Engineer: The target is a methyltransferase domain from Corynebacterium: MNHDFEQFYASQDQVWSGNPNENLVNALGDVPPGTALDIGCGEGADVKWLHDQGWVVTGIDPSATAIERTRAKCPEATLHVGTFEELELGTYDLIVASYVPLAKDAGKKLKACLNDGGKLVLLHHEFPLHQAPEDYLMPHNAHELLGGEWDIKVTKKQRSVQHGKGKHHKDDLLLTATVREHAK

The starting design is a 71-residue minibinder: MLSKREKLALELYEEVLKIVEENDDPAEIYEKMKEVFAEYYKKFKEKKVMTDEEFKKLKYFLMNMAFKMMR

The predicted pose of the binder on its target:
């Protein structure tokens, strides 16, 4: 039951940064706005940023507390409590998931939720391959898990360290992907 | 007063926070998270206080939190 999660979340004023992710901002700054889904939207920093750029935003997160904090920050967004895997969702021009444990088989539903020409953006921690999570859809395994219907680009990105160690071991992978129109 | 289920869930939550605070390497954090989830899955099963589906949701919540805290 979600009561266990919400008790823990509600005891914290804010779980993480209130600022939008810089690597996401840089990746999307020139993309013409349309409809966007933010998976695992947390407390709504990216939702607010996308809205301010002109996107029509839907945000989802398993925490009702996180969703209420997002609603306060961006009342114009459409918000749902739940996981990507369990919710019934529409279709979008952009789907973003930042640091989210997406199911390994999420690719079918991701494709179904993208409009023609739509873009998937995954942002995640970089892991050494021998230590990388294999239980989730991640940038490092996306070529294998999403398959050949997707046109996939993965780039390494630097980010600031929250825990005080140096930056050399705290890089991210940014995945951008589209469903191939010509691969039929 | 916390139930057995709520006490165990709080313990797991506190262990996750400790793992993330004490470690800076995402790979080490992930390995420790797997270990603590396996330990607490056994505890929840022994106490008969959580279904497999409920534990899957708790695990998702905590992993999502941990990944975001590491950024």
């Amino acid at each position: 039951m979600n009561h266990d999660f919400e008790q823990f979340y509600a005891s914290q004023d804010q779980v993480w940064s209130g600022n939008p992710n810089e690597n996401l901002v840089n990746a999307l700054g020139d993309v013409p706005p349309g409809t966007a889904l933010d998976i695992g939207c947390g407390e709504g920093a990216d939702v607010k940023w996308l809205h301010d750029q002109g996107w029509v935003v839907t945000g989802i997160d398993p925490s009702a507390t996180a969703i209420e904090r997002t609603r306060a920050k961006c009342p114009e967004a459409t918000l749902h409590v739940g996981t990507f895997e369990e919710l019934e969702l529409g279709t979008y021009d952009l789907i973003v998931a930042s640091y989210v444990p997406l199911a390994k088989d999420a690719g079918k539903k991701l494709k179904a939720c993208l409009n023609d020409g739509g873009k998937l953006v995954l942002l995640h921690h970089e892991f050494p391959l021998h230590q990388a999570p294999e239980d989730y859809l991640m940038p490092h395994n996306a070529h294998e898990l999403l398959g050949g219907e997707w046109d996939i680009k993965v780039t390494k990105k630097q980010r600031s360290v929250q825990h005080g160690k140096g930056k050399h071991h705290k890089d991210d992978l940014l995945l951008t992907a589209t469903v191939r129109e010509h691969a039929k | 007063m916390l139930s057995k289920r709520e006490k165990l869930a709080l313990e797991l939550y506190e262990e996750v926070l400790k793992i993330v605070e004490e470690n800076d390497d995402p790979a080490e954090i992930y390995e420790k998270m797997k270990e603590v989830f396996a330990e607490y899955y056994k505890k929840f099963k022994e106490k008969k206080v959580m279904t497999d589906e409920e534990f899957k949701k708790l695990k998702y919540f905590l992993m999502n939190m941990a990944f975001k805290m590491m950024r």

How does it sit?

Analyst: All structures and binding outcomes here are computed, not measured. The binder's first helix lies against target Asp4 and Phe8, and its second meets the target's stretch from His125 to Asp135. The third supplies most contacts, including those with target Trp16, Pro62, Tyr99 and Pro101.

Engineer: Are arginine 5 to tryptophan, leucine 10 to phenylalanine, aspartate 25 to tyrosine and lysine 68 to leucine together a help, a hindrance or neither?

Analyst: A predicted hindrance. In the third helix, binder Lys68 rests against target Trp16 and hydrogen-bonds to the target's Gly40 backbone; leucine does neither. In the first, binder Arg5's salt bridge to target Asp4 also goes, so the blame cannot be assigned to one substitution.

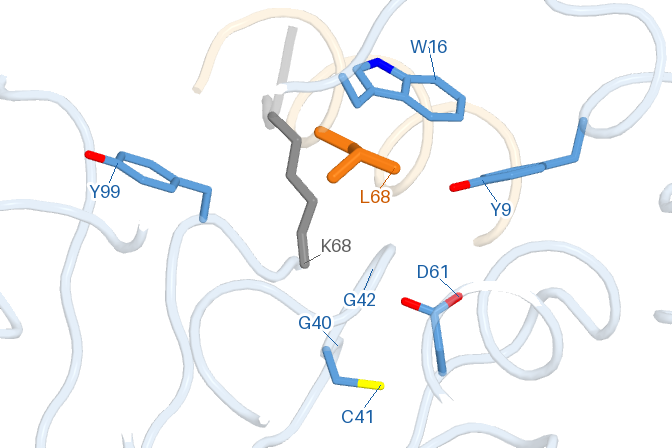
Lysine 68 to leucine, with the old side chain gray, the new one orange, and target residues including Trp16 and Gly40 blue. The close-ups each come from a single predicted structure, whose polar contacts are dashed; the text counts only contacts that most of the models share.

Engineer: Does lysine 68 to threonine alone make the starting design stickier?

Analyst: No, it is predicted to be far less sticky. No reliable bound arrangement emerges. Threonine is probably too short to replace lysine's reach to target Trp16 and Gly40.

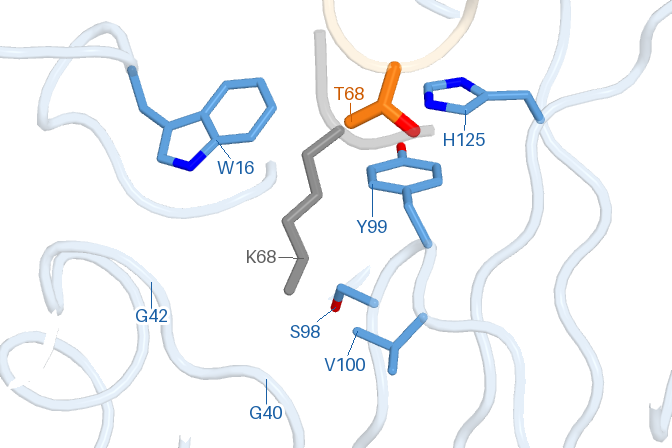
Lysine 68 to threonine, with target Trp16, Gly40 and Tyr99.

Engineer: Does tyrosine 30 to methionine tend to improve or spoil binding?

Analyst: It tends to spoil predicted binding. This second-helix position still touches target Pro133 and adds Phe127, but loses its hydrogen bond to target Asp135. The added nonpolar contact apparently does not make up for tyrosine's ring and hydroxyl.

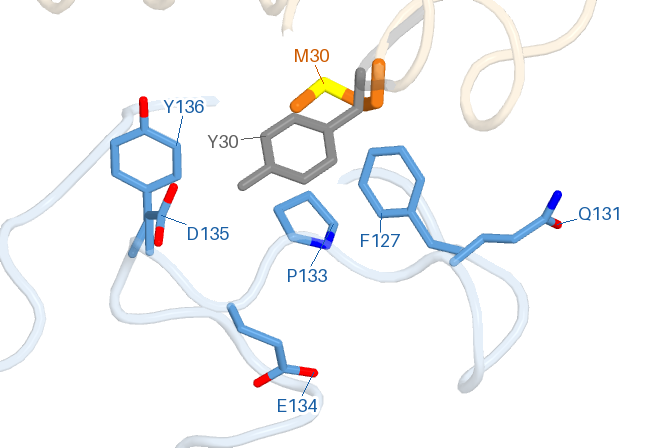
Tyrosine 30 to methionine, with target Phe127, Pro133 and Asp135.

Engineer: Is binding impaired by leucine 10 to tyrosine, asparagine 64 to tryptophan, methionine 70 to tryptophan and arginine 71 to leucine?

Analyst: Yes, modelled binding is impaired. In the third helix, binder Trp64 reaches beyond target Pro101 to Gly40, Asp61 and Val100. However, binder Tyr60 leaves target Pro62, and position 70 loses its backbone hydrogen bond to target Arg159. The added bulk may unsettle the helix's fit.

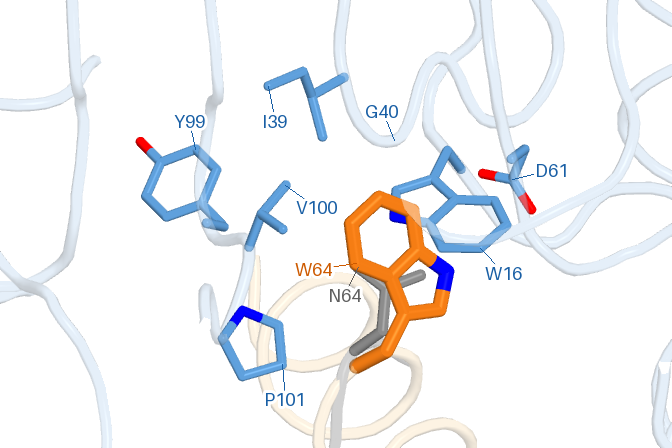
Asparagine 64 to tryptophan, with target Gly40, Asp61, Val100 and Pro101.

Engineer: Do leucine 2 to tyrosine, tyrosine 30 to glutamine, phenylalanine 61 to isoleucine and phenylalanine 67 to tyrosine leave binding unchanged?

Analyst: No, computed binding goes down. Binder Gln30 lacks the bond to target Asp135. In the third helix, binder Ile61 gives up target Phe5 and Tyr9, while binder Tyr67 no longer lies against target Pro101 or His125, though its backbone bond survives. Any of these could contribute.

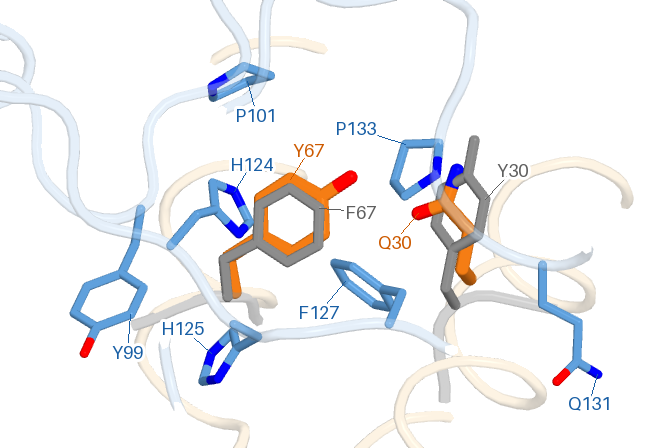
Phenylalanine 67 to tyrosine and tyrosine 30 to glutamine, with target Tyr99, His125 and Pro133.

Engineer: Tell me whether affinity is gained or lost with alanine 9 to serine, tyrosine 60 to aspartate, phenylalanine 61 to alanine and phenylalanine 67 to tryptophan.

Analyst: Neither; predicted affinity is about the same. Third-helix position 60 trades packing against target Pro62, Thr83 and Pro101 for a hydrogen bond to target Tyr136, and binder Ala61 keeps only target Phe5. Meanwhile, binder Trp67 spreads onto target Val100, Phe127, Pro133 and Tyr136, and binder Ser9 bonds to target Asp4. Gains and losses may cancel.

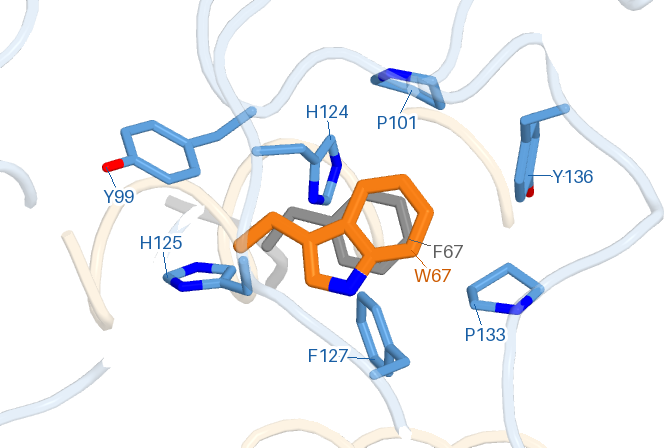
Phenylalanine 67 to tryptophan, with target His125, Phe127, Pro133 and Tyr136.

Engineer: What is your verdict on arginine 5 to leucine, glutamate 6 to proline, tyrosine 13 to phenylalanine and asparagine 23 to aspartate: help or hindrance?

Analyst: Neither, really, by prediction. The first helix loses both a salt bridge and a like-charge pairing with target Asp4, which may offset each other. Binder Phe13 extends from target Phe8 to Phe5 and Tyr9, without a net benefit to the design.

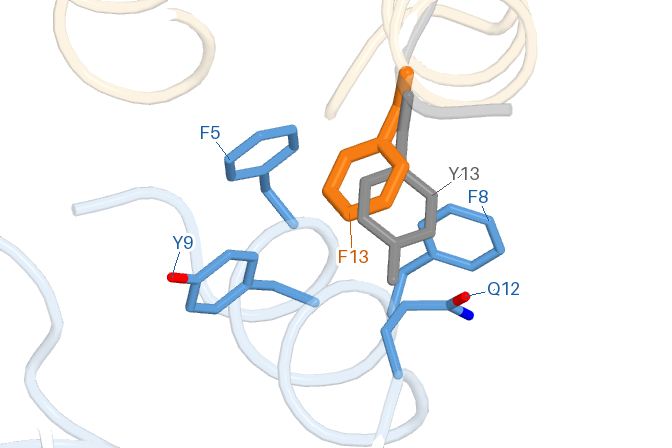
Tyrosine 13 to phenylalanine, with target Phe5, Phe8 and Tyr9.

Engineer: Does proline 26 to valine make the binder stickier?

Analyst: Yes, stickier as modelled. At the start of the second helix, valine keeps the contacts with target His125 and Phe127 and adds His169. Binder Tyr30 gains target Tyr136, although binder Met70 loses its bond to target Arg159. A small branched side chain seems to fit this patch of rings better. This becomes the best design so far and the base for further substitutions.

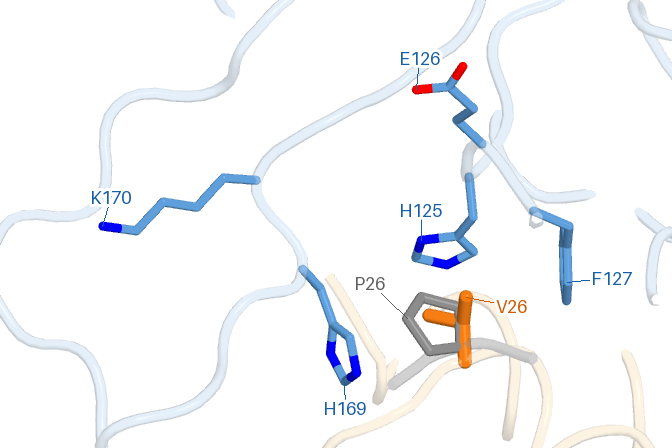
Proline 26 to valine, with target His125, Phe127 and His169.

Engineer: Does adding alanine 9 to serine improve or spoil binding?

Analyst: It seems to do neither in the predictions. This first-helix position exchanges a nonpolar contact with target Phe5 for a hydrogen bond to target Asp4, apparently an even trade. Alanine stays.

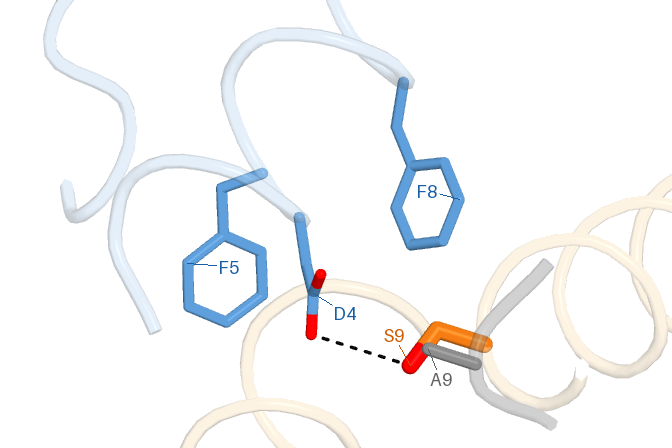
Alanine 9 to serine, with target Asp4, Phe5 and Phe8.

Engineer: Is binding impaired by glutamate 6 to aspartate, leucine 58 to proline, phenylalanine 67 to leucine and methionine 70 to tryptophan?

Analyst: Yes, predicted binding is severely impaired, and the binder cannot be placed with confidence. Proline could break the third helix where binder Leu58 meets target Phe5, and leucine may not replace binder Phe67's ring against target Tyr99, His124 and His125. Neither explanation is tested alone.

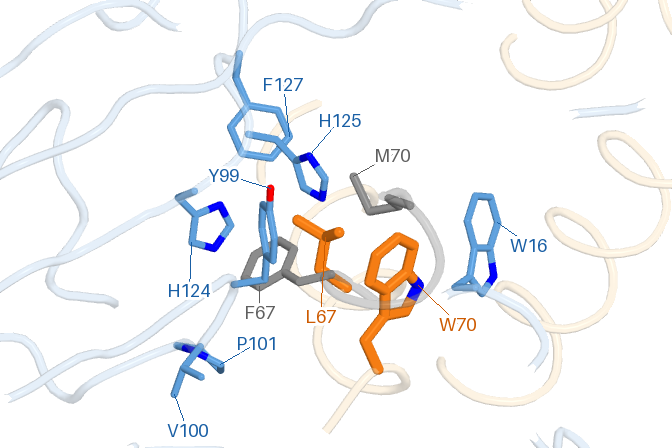
Phenylalanine 67 to leucine and methionine 70 to tryptophan, with target Tyr99, His124 and His125.

Engineer: Does tyrosine 60 to glycine leave binding unchanged?

Analyst: No, computed binding goes down sharply. Tyrosine covers target Pro62, Thr83 and Pro101, whereas glycine only grazes Pro101. Binder Tyr30 also loses its bond to target Asp135. Unlike the earlier aspartate, glycine brings no replacement hydrogen bond or accompanying substitutions, and it may loosen the helix.

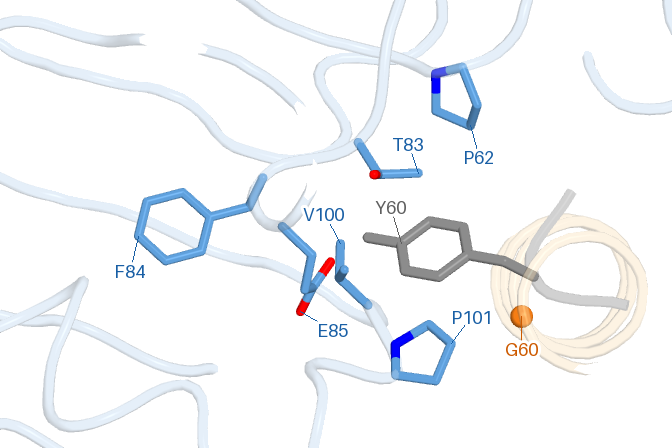
Tyrosine 60 to glycine, with target Pro62, Thr83 and Pro101.

Engineer: Tell me whether the design gains or loses affinity with valine 26 to isoleucine, tyrosine 60 to asparagine, phenylalanine 61 to valine and lysine 68 to methionine.

Analyst: It loses a great deal of predicted affinity. Binder Ile26 keeps valine's contacts, but positions 60 and 61 give up their packing around target Pro62. Binder Met68 still touches target Trp16, yet cannot donate lysine's hydrogen bonds to the target's Gly40 and Ser98 backbones. These losses probably outweigh new bonds to target Tyr136 and Lys165.

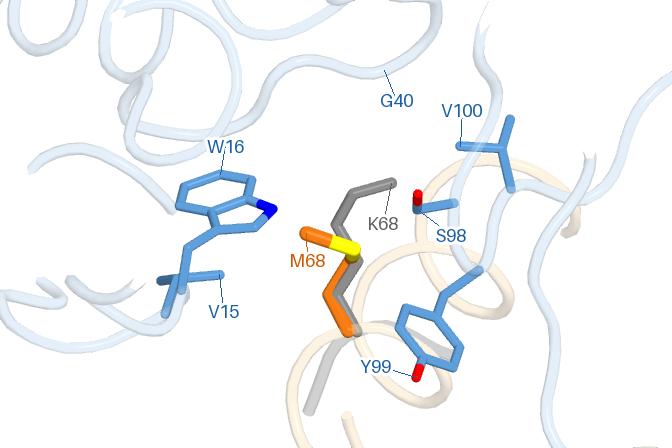
Lysine 68 to methionine, with target Trp16, Gly40, Ser98 and Tyr99.

Engineer: Are glutamate 53 to lysine, lysine 57 to arginine, phenylalanine 61 to alanine and asparagine 64 to isoleucine a help, a hindrance or neither?

Analyst: A predicted help. All lie in the third helix. Binder Lys53 now touches target Glu86, and binder Arg57 forms a salt bridge with it, so charge matching plausibly contributes. Binder Ile64 extends from target Pro101 to Pro62 and Val100, a suitably nonpolar patch. Binder Ala61 drops target Tyr9 and Ser63 but gains Phe5. No substitution earns the credit alone, and all four join the best design so far.

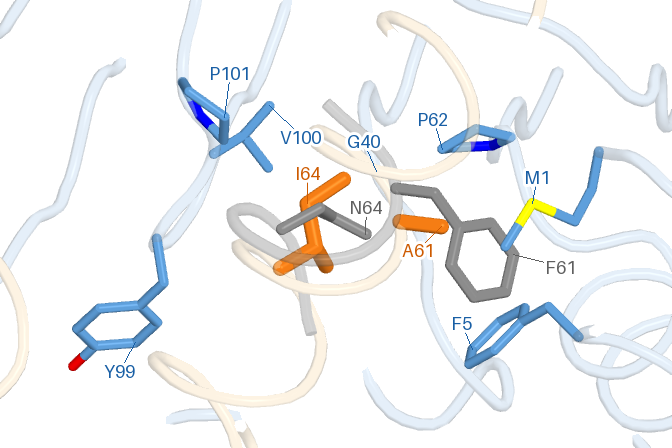
Asparagine 64 to isoleucine and phenylalanine 61 to alanine, with target Phe5, Pro62, Val100 and Pro101.

Engineer: Do glutamate 6 to asparagine, valine 26 to tyrosine, tyrosine 30 to tryptophan and methionine 69 to lysine make that design stickier?

Analyst: No, it is expected to be less sticky. Binder Tyr26 adds hydrogen bonds to target His125 and Arg159, but position 30 loses target Phe127, and third-helix position 69 loses target Trp16. The lost nonpolar packing may matter more.

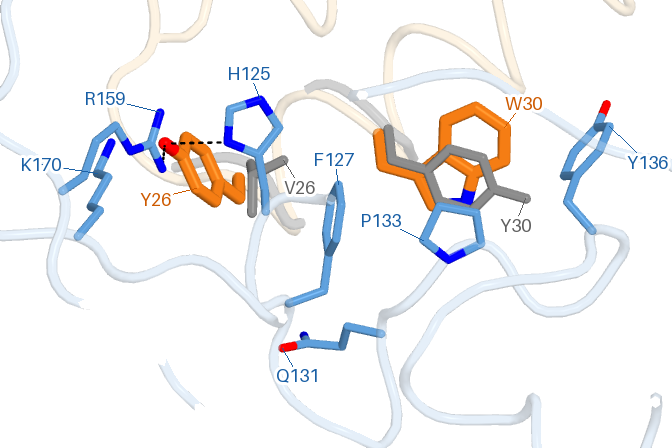
Valine 26 to tyrosine and tyrosine 30 to tryptophan, with target His125, Phe127 and Arg159.

Engineer: Do tyrosine 13 to tryptophan, alanine 27 to valine, leucine 58 to arginine and tyrosine 60 to methionine improve or spoil binding?

Analyst: They seem to do neither to modelled binding, and are not kept. Binder Trp13 adds target Phe5, Tyr9 and Gln12, and binder Arg58 forms a salt bridge with target Asp4. Binder Met60 keeps target Thr83 and Pro101 but loses Tyr136, while binder Ile64 leaves target Pro101. These changes may balance.

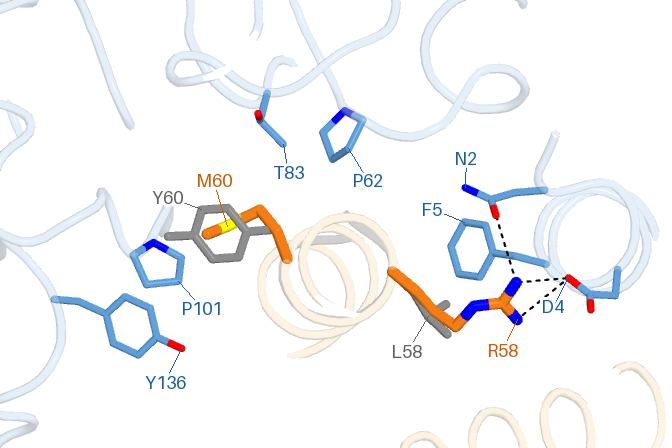
Tyrosine 60 to methionine and leucine 58 to arginine, with target Asp4, Thr83 and Pro101.

Engineer: Does alanine 9 to serine leave binding unchanged in the best design so far?

Analyst: Yes, predicted binding is essentially unchanged, so alanine stays. Serine adds a hydrogen bond to target Asp4, which alanine already touches, while binder Leu2 loses target Phe8. The new bond may merely replace one with water.

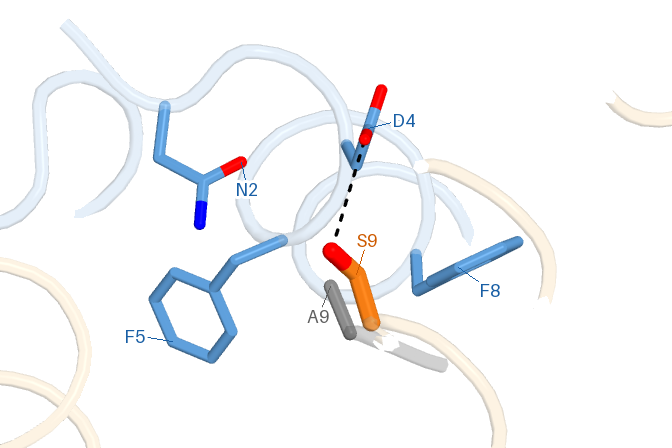
Alanine 9 to serine, with target Asn2, Asp4 and Phe8.

Engineer: Which design is best overall?

Analyst: The one carrying proline 26 to valine, glutamate 53 to lysine, lysine 57 to arginine, phenylalanine 61 to alanine and asparagine 64 to isoleucine: MLSKREKLALELYEEVLKIVEENDDVAEIYEKMKEVFAEYYKKFKEKKVMTDKEFKRLKYALMIMAFKMMR

It is predicted to bind far better than the start, with a confidently modelled interface.

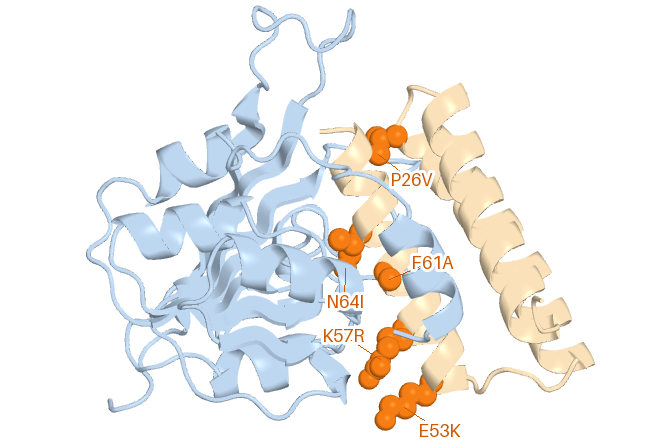
The final complex, with the target pale blue, the binder pale orange and the substituted side chains as orange spheres.

Engineer: What does this target want from a binder?

Analyst: The predictions favor a third helix anchored by binder Lys68, whose length and amine suit target Trp16 and the Gly40 backbone. They favor a substantial side chain at binder position 60 against target Thr83 and Pro101: tyrosine is kept, although methionine and even aspartate are tolerated alongside other substitutions. Binder position 67 appears to suit phenylalanine or tryptophan beside target His124 and His125. In the second helix, they favor valine over proline at 26 and tyrosine at 30.

As a group, they favor positive charges at binder positions 53 and 57 facing target Glu86, alanine at 61 and isoleucine at 64. They argue against replacing binder Lys68, putting glycine at 60 and, less certainly, putting proline within the third helix. Extra contacts alone, whether from bigger rings or serine at binder position 9, do not reliably improve predicted binding.